Editing a minibinder against the UPF0235 protein A3F66_03150

Target sequence: MPIILDIKVFPNSGKQEFKIDNDQLKCYLKSSPEKGKANQELIKMLSKQLNLGQFNFSILSGMTTRLKKVRVNTDLSLDEVLKRLNGAL

Starting binder sequence: SLTPEERRVAKIISKPDGFDKIMELLKNSKKFREMVRREAGDMSDEEVEDLGNDIAFQMLQELAAEARNAEEFAKLFIKLLKKFNQ

A model of the two together, with the target as the first chain:
Amino acid sequence: MPIILDIKVFPNSGKQEFKIDNDQLKCYLKSSPEKGKANQELIKMLSKQLNLGQFNFSILSGMTTRLKKVRVNTDLSLDEVLKRLNGAL
Amino acid sequence: SLTPEERRVAKIISKPDGFDKIMELLKNSKKFREMVRREAGDMSDEEVEDLGNDIAFQMLQELAAEARNAEEFAKLFIKLLKKFNQ
Repeated sequence: MPIILDIKVFPNSGKQEFKIDNDQLKCYLKSSPEKGKANQELIKMLSKQLNLGQFNFSILSGMTTRLKKVRVNTDLSLDEVLKRLNGAL
Repeated sequence: SLTPEERRVAKIISKPDGFDKIMELLKNSKKFREMVRREAGDMSDEEVEDLGNDIAFQMLQELAAEARNAEEFAKLFIKLLKKFNQ
């Protein structure tokens, strides 16, 4: 069953990093927030960190905001996904 | 069952970097480029490129939301690509 990630995105940060801080998944990325650049970078980062093709990810909400819901088509549990994102640094 | 084209796309998109390759196919198609130029108006070359990337990404996201697996995605993508290669 797919899982849903609640991600707060920080564009223009000069780095590419996932962190769990205060029970919130945060994604720092380099792209500007405009014209979908941050969204494209977010999906690429998730795809690489989880080793899943990008077709497995879709942004359900927050296309124009920094707080996003991303559906992940995977057999991994939410806890396993979060561990992989947090530990991949 | 998959056609050879659909099978190739399914293999490409199963890799983490696969969207980059199929986005290029869509962006380089004749009708897609024509559509982007009509939407762009007097935009700079950089803004035109960004607009094309944004539109292509949104189309692929719509396919990803519908597809249950790589094979379904590939079928949807080939249908989309054929519409833009006319």

The target is the UPF0235 protein A3F66_03150 from a candidate division TM6 bacterium, and the binder is a helical protein of 86 residues. The site on the target includes a helical stretch bearing Lys37, Asn39, Gln40, Ile43, Lys44 and Ser47, the exposed Gln54 and Phe55, and a strand running through Phe57, Ser58 and Ile59. Both chains have a phenylalanine at position 57, so keep track of which is meant.

All structures here are computed, and each rise or fall in binding is a prediction that no experiment has checked. Every mutant is made from, and compared with, the best design so far, called the template.

The first mutant changes binder phenylalanine 19 to threonine and glutamine 61 to isoleucine, and the calculation strongly disfavors it. In the template, Phe19 on helix 2 rests against target Gln54 and Phe55, while Gln61 on helix 4 hydrogen bonds to the backbone of target Phe57 and Ile59. Threonine offers much less surface than a ring, and isoleucine has no polar group to offer the strand. The mutant has no reliable docked position, and either edit could be responsible.

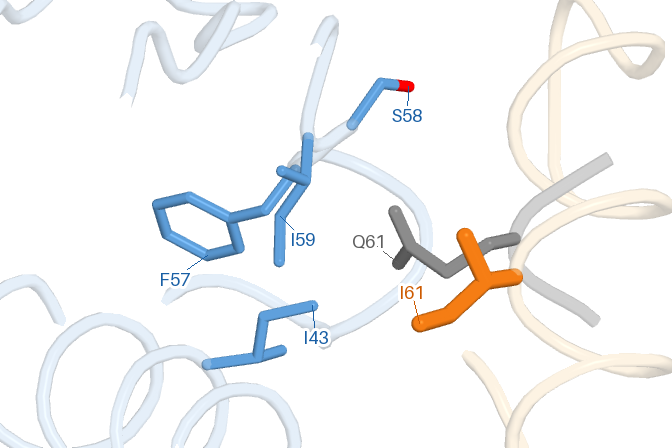
Binder glutamine 61 to isoleucine near target Ile43, Phe57, Ser58 and Ile59, with the old side chain gray, the new one orange and target residues blue. Only one of the repeated predictions is pictured each time, with dashes for its possible hydrogen bonds; some don't hold up in repeat predictions, and the text doesn't count them.

Changing phenylalanine 19 to alanine, with nothing else altered, gives a much lower predicted affinity. The ring that lay against target Gln54 and Phe55 shrinks to a methyl group, and the binder no longer settles convincingly on the site. Because this edit stands alone, we can infer that the interface depends on a substantial side chain here.

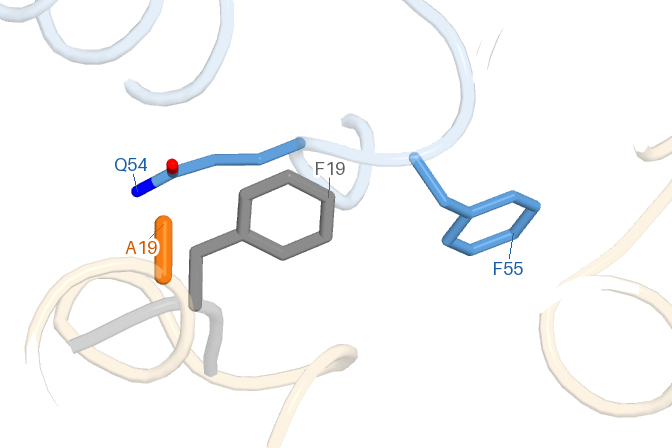
Binder phenylalanine 19 to alanine beside target Gln54 and Phe55.

Next come two edits on helix 4, aspartate 50 to threonine and phenylalanine 57 to glutamine. The pair is heavily disfavored by the calculation. Binder Asp50 forms a salt bridge with target Lys37, which neutral threonine cannot do. Binder Phe57 covers target Asn39, Gln40 and Ile43, and glutamine replaces its flat, nonpolar face with a flexible amide. No dependable complex emerges, and this mutant cannot separate the two losses.

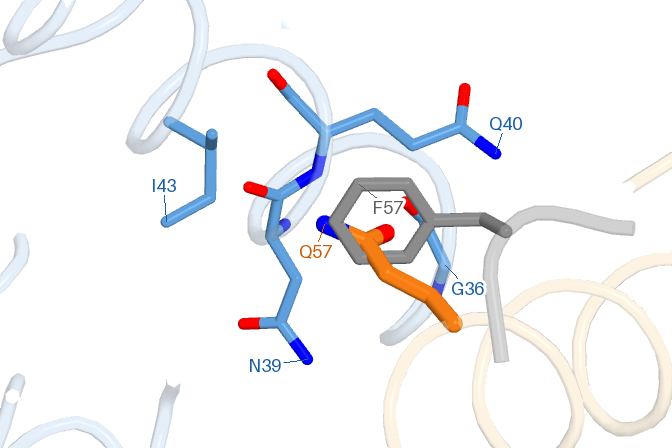
Binder phenylalanine 57 to glutamine near target Gly36, Asn39, Gln40 and Ile43.

With alanine 65 changed to serine and alanine 70 to lysine, predicted affinity is essentially unchanged. Binder position 65, on helix 4, hydrogen bonds to target Arg71 through its backbone, so serine can do what alanine did. On helix 5, lysine still lies against target Phe55, perhaps using the hydrocarbon part of its side chain. Elsewhere, binder Pro16 loses its backbone hydrogen bond to target Ser47. Neither edit is kept.

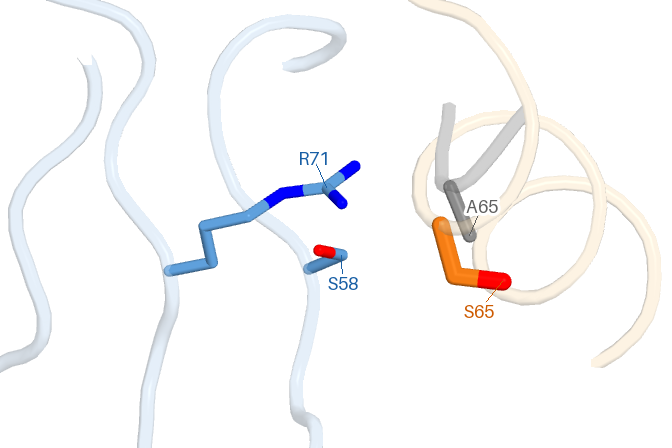
Binder alanine 65 to serine near target Ser58 and Arg71.

Proline 16 to glycine is neither favored nor disfavored by the calculation. Pro16 sits in the loop between the binder's first two helices, where it leans on target Ser47 and makes backbone hydrogen bonds to Ser47 and Gln54. Glycine only grazes Gln54. These loop contacts apparently contribute little, a reminder that a visible contact need not be an important one. The template stays as it is.

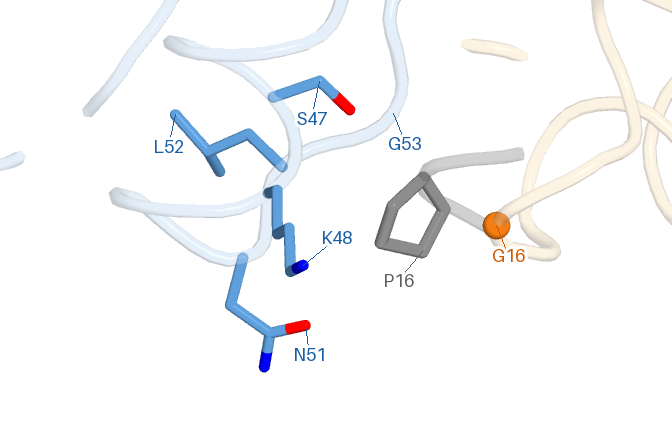
Binder proline 16 to glycine near target Ser47, Lys48, Asn51, Leu52 and Gly53.

When phenylalanine 19 becomes tyrosine, predicted affinity is higher. The new ring lies against target Gln54 and Phe55 just as the old one did, preserving the aromatic surface that alanine removed. Tyrosine adds a hydroxyl, which may suit a partly exposed position, but no new hydrogen bond appears and the contacts do not explain the gain. Tyr19 enters the template.

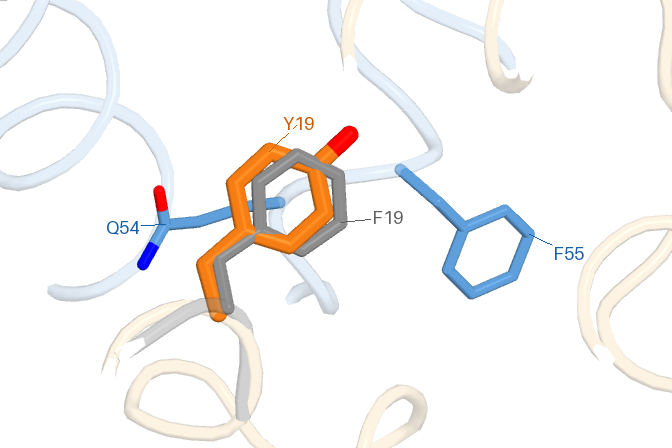
Binder phenylalanine 19 to tyrosine beside target Gln54 and Phe55.

Binder phenylalanine 57 to glutamine now returns as a single edit, and predicted affinity falls sharply. Without the ring across target Asn39, Gln40 and Ile43, the binder has no well-defined placement even though its Asp50 is intact. Glutamine might seem a natural partner for two target amides. The likely lesson is that their carbon atoms, together with Ile43, form a surface better matched by a nonpolar ring.

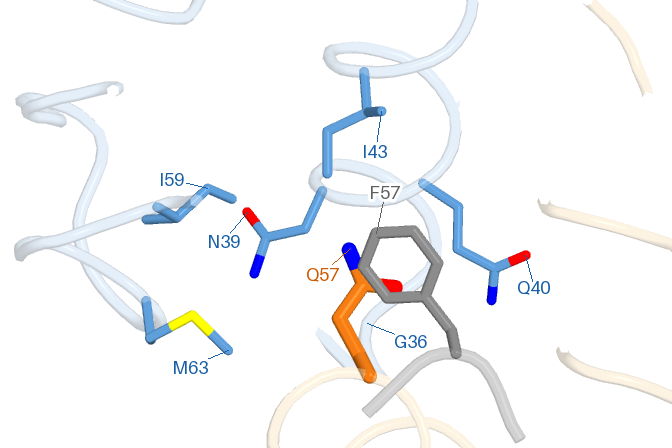
Binder phenylalanine 57 to glutamine among target Asn39, Gln40, Ile43, Ile59 and Met63.

The mutant combining tyrosine 19 to methionine with arginine 68 to leucine is strongly disfavored by the calculation. Methionine still reaches target Gln54 and Phe55. Binder Arg68, in the loop after helix 4, has no persistent target contact in this template, and leucine merely brushes target Asn73. Binder Pro16 also stops leaning on target Ser47. A flexible chain may be a poor substitute for the ring at 19, though the loop edit could share the blame.

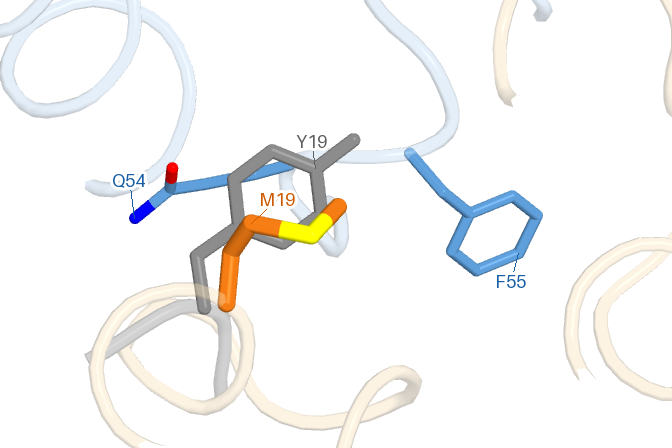
Binder tyrosine 19 to methionine beside target Gln54 and Phe55.

Changing binder phenylalanine 57 to tryptophan and alanine 64 to glutamate leaves predicted affinity far lower. Tryptophan is still aromatic, but it may be too large for the space over target Asn39, Gln40 and Ile43. Ala64, on helix 4, sits against target Phe55, where glutamate would bring both bulk and charge to a nonpolar contact. The mutant cannot be placed with confidence, so both explanations remain inferences.

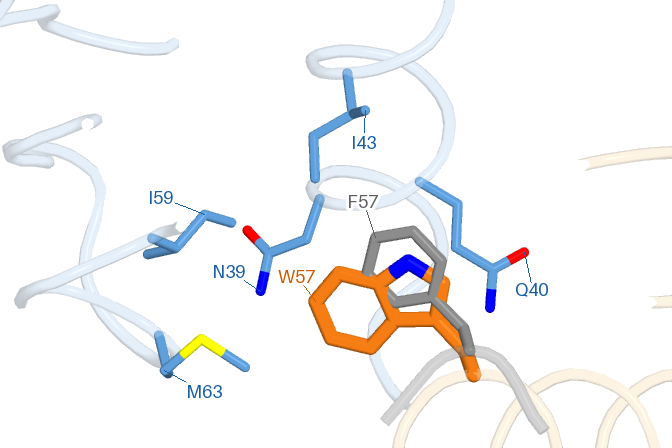
Binder phenylalanine 57 to tryptophan among target Asn39, Gln40, Ile43, Ile59 and Met63.

Glutamine 61 to methionine together with alanine 64 to tryptophan is also disfavored by a wide computed margin. Methionine is about as long as glutamine but lacks the amide that bonds to the backbone of target Phe57 and Ile59. Tryptophan puts a double ring where only a methyl group met target Phe55. Lost hydrogen bonding, crowding or both could explain why no convincing complex forms.

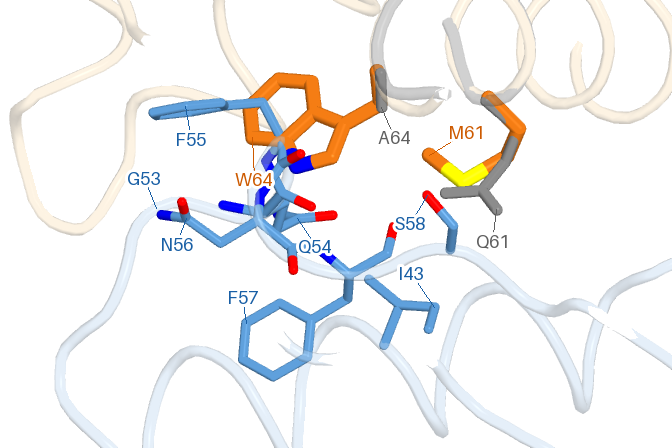
Binder alanine 64 to tryptophan and glutamine 61 to methionine, laid onto the template's pose near target Ile43, Gln54, Phe55, Phe57 and Ser58.

The calculation favors the mutant with serine 14 changed to glutamate and glutamine 61 to asparagine. Position 14, on helix 1, only skims target Gly53 and Phe55 before and after. Asn61 gives up the hydrogen bond to target Phe57, keeps the one to the Ile59 backbone, and nestles against Ser58 and Ile59. Binder Phe57 now also reaches target Ile59, and binder Gln58 meets target Met63, while binder Pro16 loses touch with target Ser47. A shorter amide may let helix 4 sit closer to the strand, but neither edit is tested alone. Both join the template.

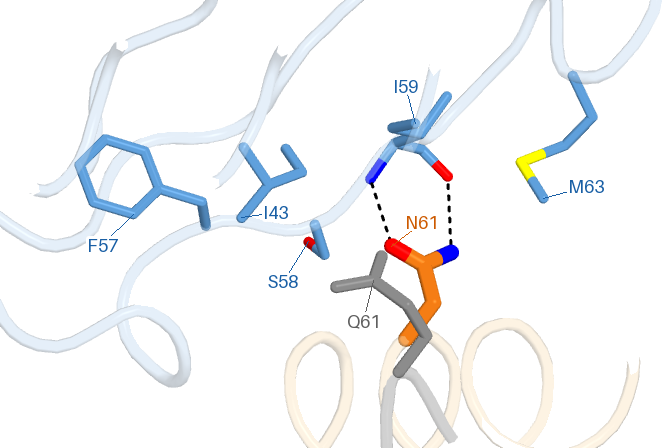
Binder glutamine 61 to asparagine near target Ile43, Phe57, Ser58, Ile59 and Met63.

For tyrosine 19 to phenylalanine plus binder phenylalanine 57 to alanine, predicted affinity is much lower. The first edit restores a ring that already fitted against target Gln54 and Phe55 in the starting design. The second strips away the side chain covering target Asn39, Gln40, Ile43 and Ile59. That makes alanine the likelier reason the binder has no reliable position, although the edits are not separated here.

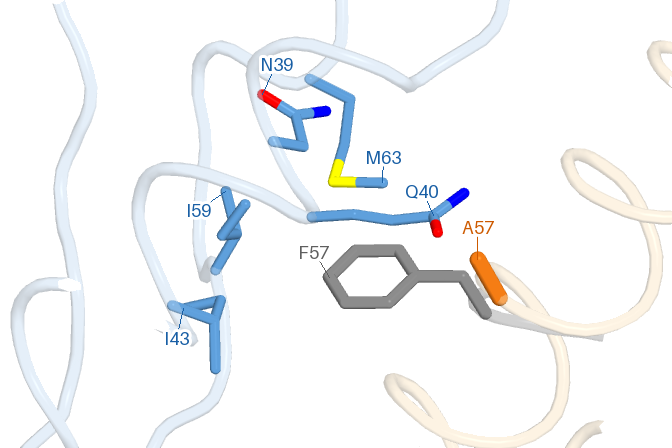
Binder phenylalanine 57 to alanine among target Asn39, Gln40, Ile43, Ile59 and Met63.

Asparagine 53 to histidine, paired with binder phenylalanine 57 to asparagine, is strongly disfavored by the calculation. Binder Asn53, on helix 4, makes only glancing contact with target Gln40, whereas the neighboring ring spans target Asn39, Gln40, Ile43 and Ile59. The docked arrangement again becomes uncertain. Replacing that ring with an amide echoes the glutamine result, though a cost from histidine cannot be excluded.

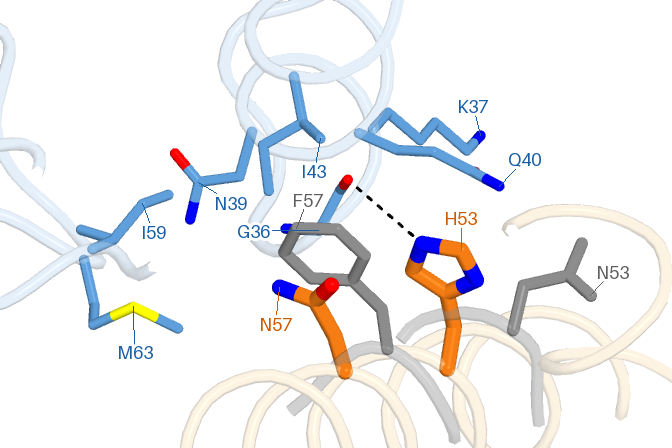
Binder phenylalanine 57 to asparagine and asparagine 53 to histidine near target Lys37, Asn39, Gln40, Ile43 and Ile59.

On helix 5, alanine 70 to leucine and phenylalanine 73 to histidine together lower the predicted affinity. Both positions touch target Phe55 before and after, so the difference may lie in the quality of the fit. Histidine is smaller and more polar than phenylalanine, and plausibly a poorer neighbor for a nonpolar ring. Branched leucine might also fit awkwardly, but the earlier tolerance of lysine at 70 argues against size alone as the cause.

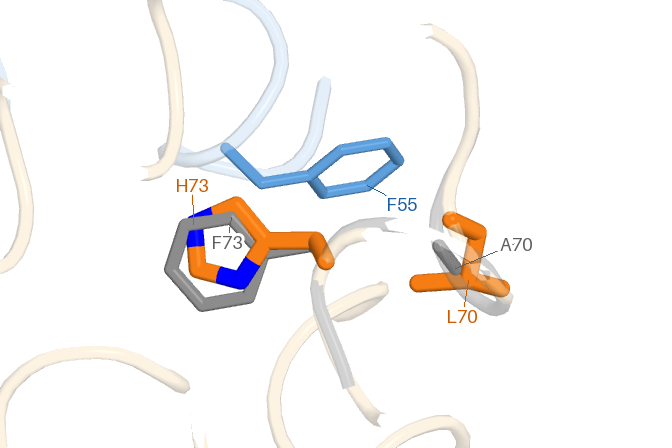
Binder alanine 70 to leucine and phenylalanine 73 to histidine beside target Phe55.

Methionine 59 to histidine raises the predicted affinity. Neither side chain at this helix 4 position keeps any lasting contact with the target. Elsewhere, binder Pro16 regains its packing and backbone hydrogen bond with target Ser47, and the backbone bond to target Gln54 passes from Pro16 to Tyr19. Binder Gln58 loses contact with target Met63. The edit may subtly shift the binder's helices, but the contacts give no direct explanation. His59 is carried into the template.

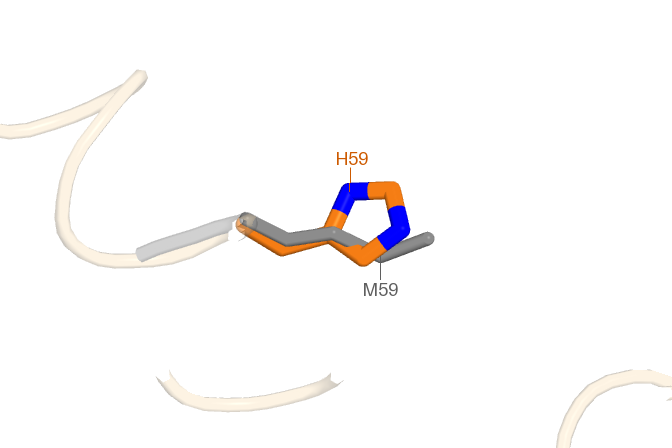
Binder methionine 59 to histidine, with no target residue close enough to be drawn.

With asparagine 61 changed to phenylalanine, predicted affinity drops steeply. Asn61 fits against target Ser58 and Ile59 and hydrogen bonds to the Ile59 backbone. Phenylalanine cannot make that bond and needs more room, and the mutant finds no dependable seat on the target. This single edit agrees with the paired isoleucine and methionine mutants in suggesting that the strand needs a polar partner.

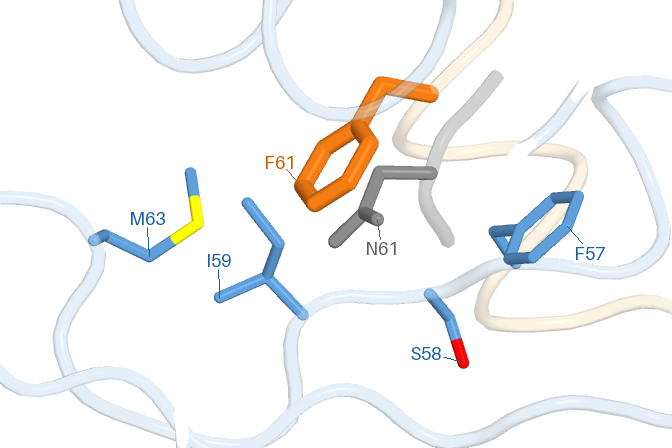
Binder asparagine 61 to phenylalanine near target Phe57, Ser58, Ile59 and Met63.

The best design overall carries serine 14 to glutamate, phenylalanine 19 to tyrosine, methionine 59 to histidine and glutamine 61 to asparagine. Its predicted affinity is much higher than that of the starting design, and its interface is modelled with confidence.

Final binder sequence: SLTPEERRVAKIIEKPDGYDKIMELLKNSKKFREMVRREAGDMSDEEVEDLGNDIAFQHLNELAAEARNAEEFAKLFIKLLKKFNQ

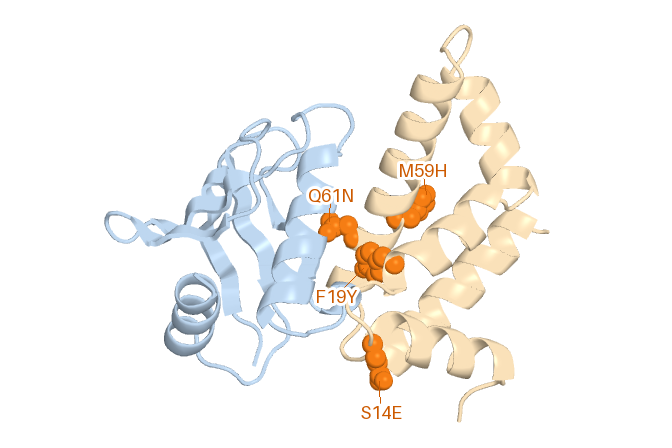
The whole final complex, with the target pale blue, the binder pale orange and the side chains that differ from the start shown as orange spheres.

For this target, the predictions favor an interface built on binder positions 19, 57 and 61. Position 19 needs an aromatic ring against target Gln54 and Phe55, with tyrosine preferred to phenylalanine. Position 57 does best with phenylalanine over target Asn39, Gln40 and Ile43, and every mutant replacing it fares far worse. Position 61 calls for an amide that can hydrogen bond to the target strand at Ile59, and the best design uses asparagine.

Around these, the favored design surrounds target Phe55 with binder Ile13, Ala64, Ala70 and Phe73, and pairs binder Asp20 and Asp50 with target Lys44 and Lys37, although none of these is tested alone. Histidine is favored at binder position 59 despite lying off the interface, while positions 16 and 65 tolerate the changes tried. The predictions argue against small side chains at 19, small or polar ones at 57, and hydrophobic ones at 61. More tentatively, since the evidence comes from paired edits, they also discourage bulk or charge at 64 and a polar ring at 73.